A proline closed the target sequence, its nonpolar ring sitting just past a helix. The target was a transposase helix-turn-helix domain-containing protein from Cyanophyceae, possibly a single domain of it.

Here was the target: MTSPLERIESHPQEAKRLIGIRYEDFISLVMLAEQRHIEKQAEIEKNKIRLIAPGGGRSAEMTVKQGICLCLVYLRQKPTFEILGLLFSVSRNKANKTFNYWVEILP

And here was the starting minibinder, 63 residues long: MDPDRMTAEEFKDFLRRLHREVLEAERAANTPEGRLEYARAYLRFQVYENPFAKRFGGEEVEW

Backbone model:
Amino acid sequence: MTSPLERIESHPQEAKRLIGIRYEDFISLVMLAEQRHIEKQAEIEKNKIRLIAPGGGRSAEMTVKQGICLCLVYLRQKPTFEILGLLFSVSRNKANKTFNYWVEILP
Amino acid sequence: MDPDRMTAEEFKDFLRRLHREVLEAERAANTPEGRLEYARAYLRFQVYENPFAKRFGGEEVEW
């Protein structure tokens, strides 16, 4: 099954329709998001109580690019989080948490 | 800004401001930095439009 990210990467001209911005603008947003993600993860690590080994308890990961694409699809297409999860091959709960994470740190 | 404390008219005015920022940023987006600012302005507008629709469902905003 082709994800929305795979679709816009193979057909960049469809990006504005599918995710609301041009593919180039999406890539620029992803570069900012990568930097903000590094900063946020460093902040979280610095403030943690160190009762658990570093790296322990990681759940399934989405790449930053996939997460930003997920957010933009949600905002543009307004699917349920269940449908959004199907599109990105993650659970409803993971889709919801991914959206909330990125809309907090990007704007 | 705390959208949970806004009236519908206050929230509409806030959305109008964000929408104007998108339009202005798009017109000025002729450098890589300008394109990024356009994408961020677009994101800010979309993020707040969703909670507006949930709280005040069916209200129309004139831009």

Every structure and binding effect you will meet was computed, not measured.

That proline, target Pro107, lay against the binder's second helix, which also covered a hydrophobic stretch including target Ile21, Leu29, Leu75, Val103 and Leu106. Each round mutated the best binder so far, which I'll call the incumbent.

## Round 1

According to the prediction, Arg35Met + Ala39Tyr + Tyr42Lys + Leu43Asp made the binder far worse at holding the target. No reliable pose emerged. Binder Tyr42 had covered target Gly20 and Ile21, and binder Leu43 had met target Leu106 and Pro107. Charges plausibly suited those nonpolar spots poorly, though no mutation was tested alone.

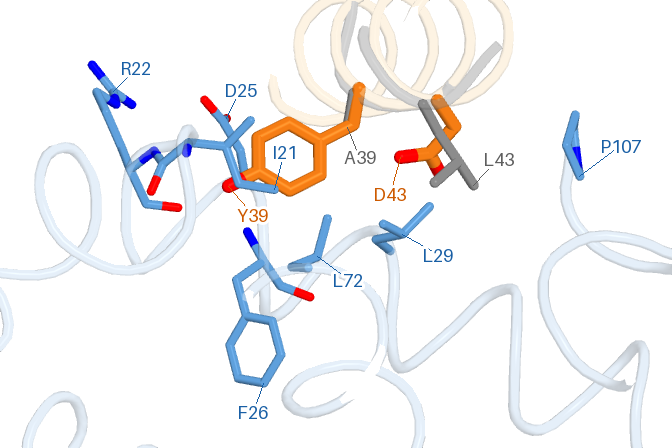
Ala39Tyr and Leu43Asp on the earlier pose, with old side chains gray, new ones orange, and target residues, including Leu29 and Pro107, blue. Each close-up shows one of several predicted models, with close polar atoms joined by dashes; a bond that most other predictions lack is treated as absent in the text.

## Round 2

Incorporating Arg35Ile + Arg44Ile sharply reduced predicted affinity, and the binder's placement became uncertain. Its Arg35 had formed a salt bridge with target Asp25, and its Arg44 had rested on target Pro107. Isoleucine lacks arginine's charge and reach, and either loss might have mattered.

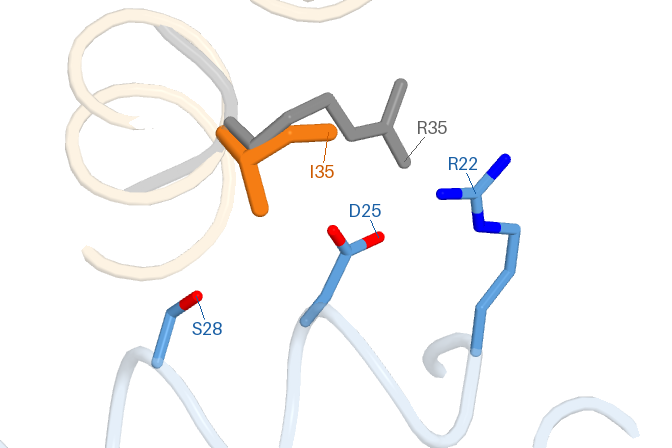
Arg35Ile on the earlier pose, near target Arg22, Asp25 and Ser28.

## Round 3

With Ala39Ser, the binder was predicted to bind about as before. Alanine's methyl had nestled against target Leu29, whereas serine only grazed target Ile21 and Asp25. Binder Arg40 gained a hydrogen bond to the backbone of target Leu106, perhaps compensating. Alanine stayed.

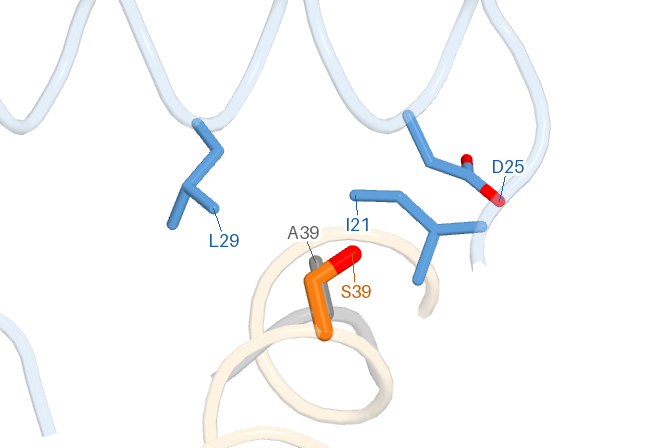
Ala39Ser beside target Ile21, Asp25 and Leu29.

## Round 4

Swapping in Arg44Leu + Asn50Glu left a much weaker predicted binder, with no trustworthy pose. Binder Asn50 had only brushed target Tyr74, so I suspected the loss of binder Arg44 from target Pro107, although the new negative charge could also have hurt.

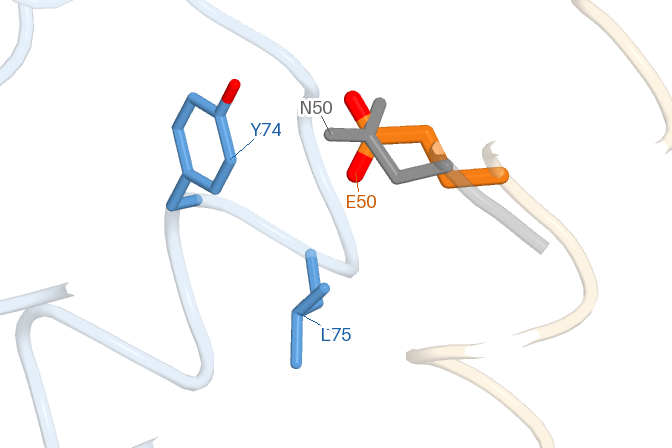
Asn50Glu near target Tyr74 and Leu75.

## Round 5

Arg40Phe + Gln46Val + Val47Ile + Lys54Trp was computed to be strongly affinity-reducing, and the complex could not be modelled reliably. Binder Arg40 had hydrogen-bonded to the backbone of target Pro107, something a phenyl ring cannot do. Altered packing against target Leu75 and Val103, at binder positions 46 and 47, was another possible cause.

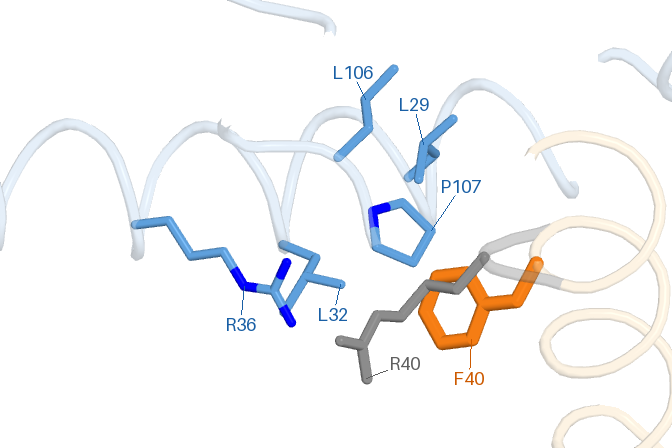
Arg40Phe among target Leu32, Arg36 and Pro107.

## Round 6

The Ala39Val variant was expected to bind about as well as the incumbent. Valine kept target Leu29 and reached target Asp25, but binder Leu36 and Arg40 let go of target Leu32. Gains and losses apparently balanced, and the starting design remained the incumbent.

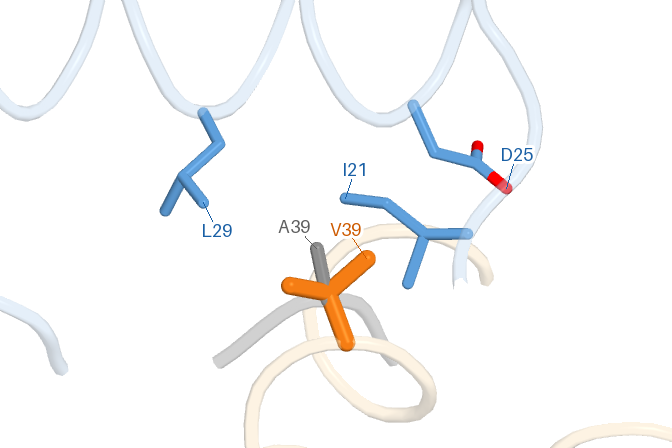
Ala39Val beside target Ile21, Asp25 and Leu29.

## Round 7

According to the prediction, Arg35Lys + Gln46Lys made the binder better at holding the target. Binder Lys35 lay against target Glu24 and Asp25, giving up arginine's salt bridge but perhaps easing repulsion from target Arg22. Binder Lys46 kept the contact with target Leu75, despite the like charge of target Lys78 nearby. Binder Glu26 gained a salt bridge to target Lys16, and binder Ala29 a backbone hydrogen bond to target Arg22. Both mutations were carried forward.

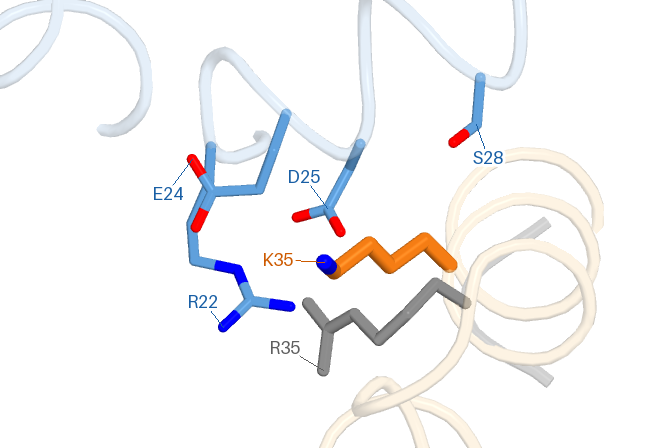
Arg35Lys near target Arg22, Glu24 and Asp25.

## Round 8

Incorporating Ala39Gly greatly reduced modelled affinity. Without the methyl, this position scarcely reached target Leu29, binder Leu36 lost that leucine too, and binder Ala29 lost its hydrogen bond. In this incumbent, glycine may have loosened both the packing and the helix.

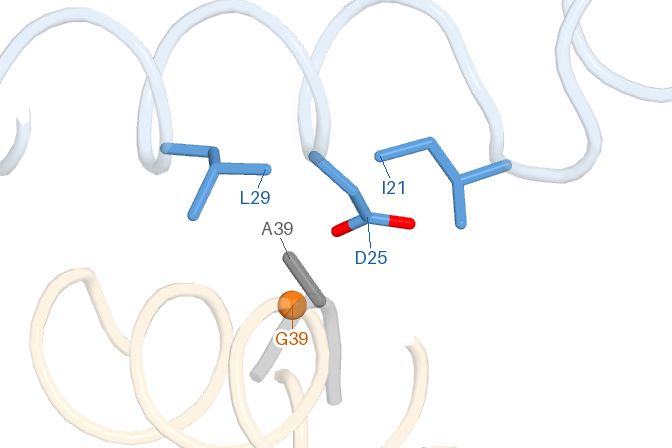
Ala39Gly beside target Ile21, Asp25 and Leu29.

## Round 9

With Val47Ala, the binder was predicted to bind far worse, and no dependable pose remained. Valine had sat against target Val103. Because this mutation came alone, it suggested that the interface needed more hydrophobic bulk here than alanine supplied.

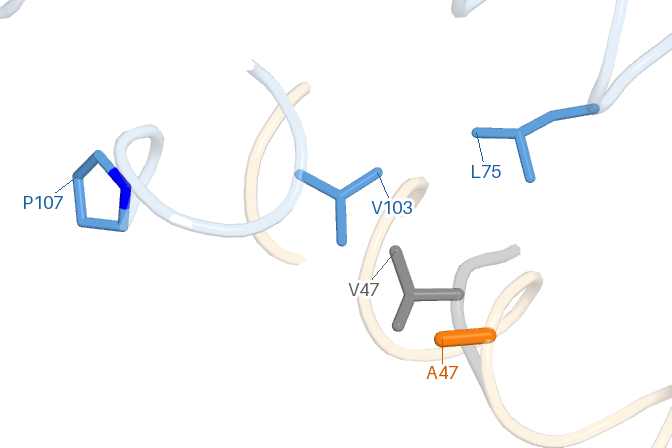
Val47Ala among target Leu75, Val103 and Pro107.

## Round 10

Swapping in Tyr38His + Leu43Phe + Trp63Tyr left a stronger predicted binder. Binder His38 kept target Ile21 and added a hydrogen bond to target Asp25. Where leucine had touched target Leu29 and Leu106, binder Phe43 spanned target Leu75, Val103, Leu106 and Pro107, plausibly filling that hydrophobic patch better. Binder position 63 made no lasting contact either way. All three entered the incumbent, their contributions unseparated.

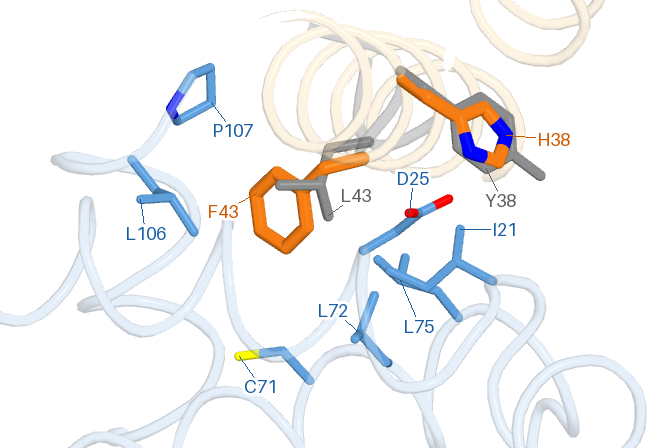
Leu43Phe and Tyr38His with target Ile21, Asp25, Leu75 and Leu106.

## Round 11

Tyr42Met + Lys46Val + Asn50His came out as strongly affinity-reducing in the prediction. Binder Tyr42 had covered target Gly20, Ile21 and Leu72 and hydrogen-bonded to the backbone of target Ile19; methionine met only target Asp25. Valine retained target Leu75 and histidine packed more closely than asparagine, so the lost tyrosine seemed the likeliest cause.

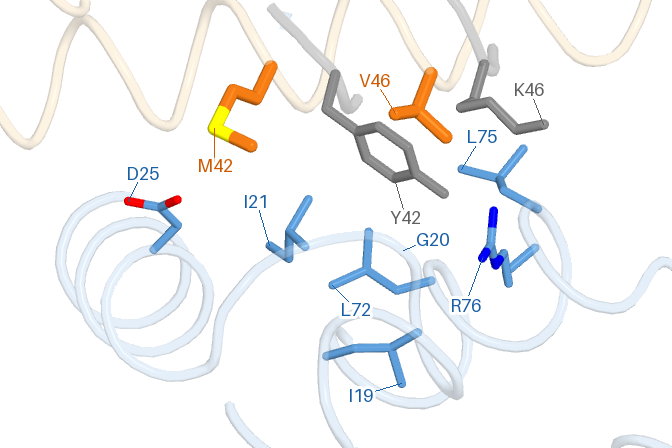
Tyr42Met and Lys46Val with target Ile19, Ile21, Leu72 and Leu75.

## Round 12

The Gly57Pro variant was expected to bind more tightly than the incumbent, and replaced it. Neither residue at this loop position steadily touched the target, so direct contacts offered no explanation. Proline may have stiffened the loop; elsewhere, binder Phe43 gained target Leu29 and binder Asn50 settled against target Leu75.

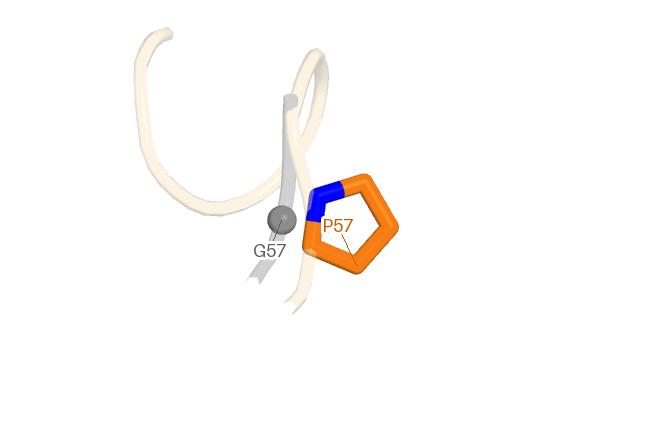
Gly57Pro, with no target residue close enough to draw.

## Round 13

According to the prediction, Lys35Arg + His38Phe + Tyr42Gln + Asn50Glu made the binder worse at holding the target. The pose shifted, and the salt bridge to target Lys16 disappeared. Binder Gln42 took over histidine's hydrogen bonding to target Asp25 but lost tyrosine's contacts with target Gly20 and Leu72, again suggesting that the ring mattered.

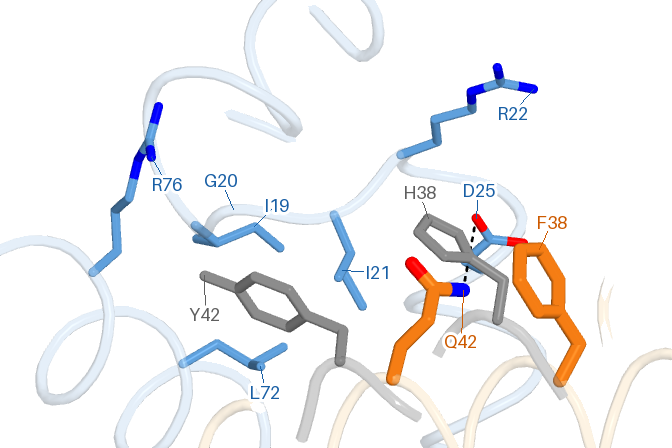
Tyr42Gln and His38Phe with target Gly20, Ile21, Asp25 and Leu72.

## Round 14

Incorporating Leu36Ala + Ala39Thr + Asn50Phe cut predicted affinity steeply, leaving no credible pose. Binder Leu36 had leaned on target Ser28 and Leu32, which alanine would probably struggle to reach. The other mutations could have shared the blame.

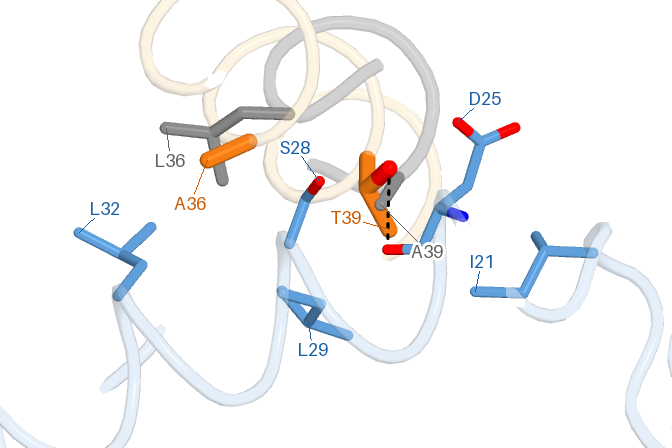
Ala39Thr and Leu36Ala near target Ser28, Leu29 and Leu32.

## Round 15

With Glu26Asp + Ala29Ser + Leu36Asp + Ala39Thr, the binder was predicted to bind far worse and could not be placed with confidence. Aspartate at binder position 36 would have brought charge to target Leu32, and at 26 might have fallen short of target Lys16. But this round and the previous one shared Ala39Thr, so the leucine's role remained uncertain.

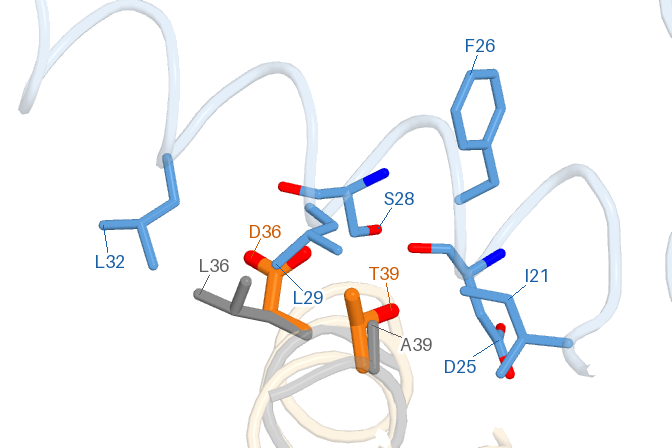
Ala39Thr and Leu36Asp on the earlier pose, near target Leu29 and Leu32.

## Round 16

Swapping in Phe11Tyr + Ala39Gly + Asn50His + Pro51Lys left a stronger predicted binder, the new incumbent. Binder His50 reached beyond target Leu75 to target Tyr74 and Phe99. Binder Lys51 skimmed target Val103, while binder Tyr11 made no steady contact.

Glycine, so costly in round 8, again made only glancing contacts. Perhaps removing binder Pro51 helped the helix, or the larger binder Phe43, now also touching target Leu72 and Trp102, compensated.

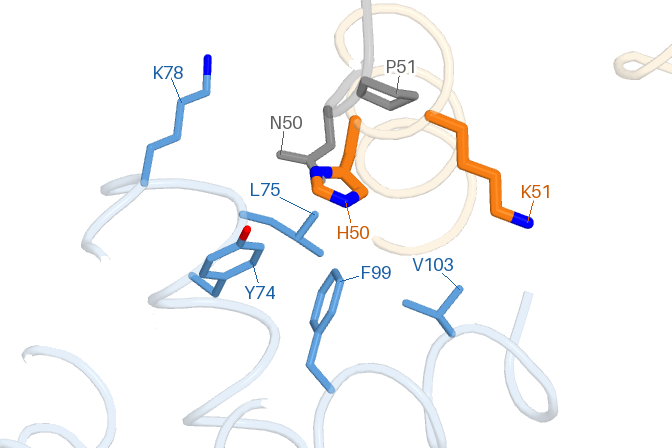
Asn50His and Pro51Lys with target Tyr74, Leu75, Phe99 and Val103.

## Round 17

His50Asn was computed to be roughly affinity-neutral. Asparagine kept target Leu75 but lost target Tyr74 and Phe99, so those contacts apparently added little, and the previous gain probably came from among the other three mutations. Histidine stayed.

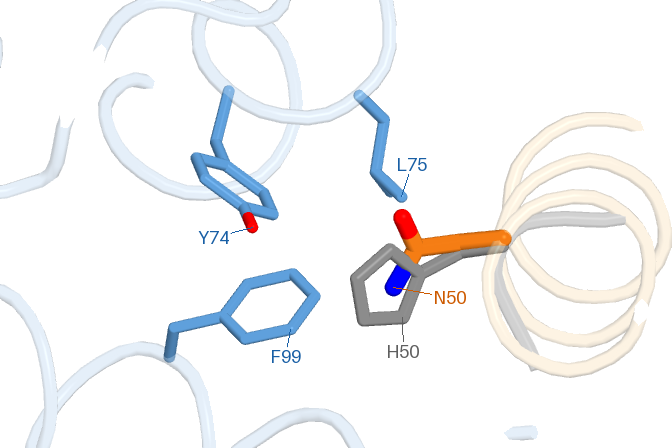
His50Asn near target Tyr74, Leu75 and Phe99.

## What the predictions favored

The best design came from round 16 and was predicted to bind far better than the start. It carried Phe11Tyr + Arg35Lys + Tyr38His + Ala39Gly + Leu43Phe + Gln46Lys + Asn50His + Pro51Lys + Gly57Pro + Trp63Tyr.

Its sequence was: MDPDRMTAEEYKDFLRRLHREVLEAERAANTPEGKLEHGRAYFRFKVYEHKFAKRFPGEEVEY

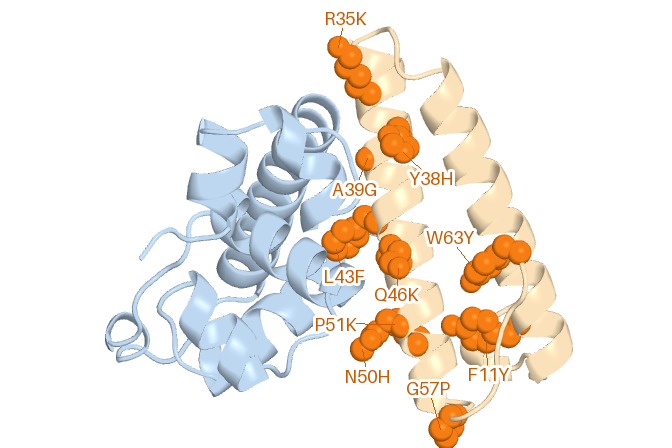
The final complex, with the target pale blue, the binder pale orange and mutated side chains as orange spheres.

So what did this target want? The predictions favored a helix with a hydrophobic face: binder Phe43 in the patch spanning target Leu29, Trp102 and Pro107, binder Val47 on target Val103, binder Tyr42 over target Gly20 and Ile21, and binder Leu36 on target Leu32. Of these, only the valine was tested alone.

Around that face, they favored binder Lys35 and His38 by target Asp25, binder Glu26 opposite target Lys16, and long side chains at binder Arg40, Arg44 and Lys46. Proline helped at binder position 57, outside the interface. Small residues suited binder position 39, though glycine depended on its background.

They argued against shrinking binder Val47 and, less certainly because those mutations came in groups, against replacing binder Tyr42 or Arg44, or putting charge at binder positions 36, 42 and 43.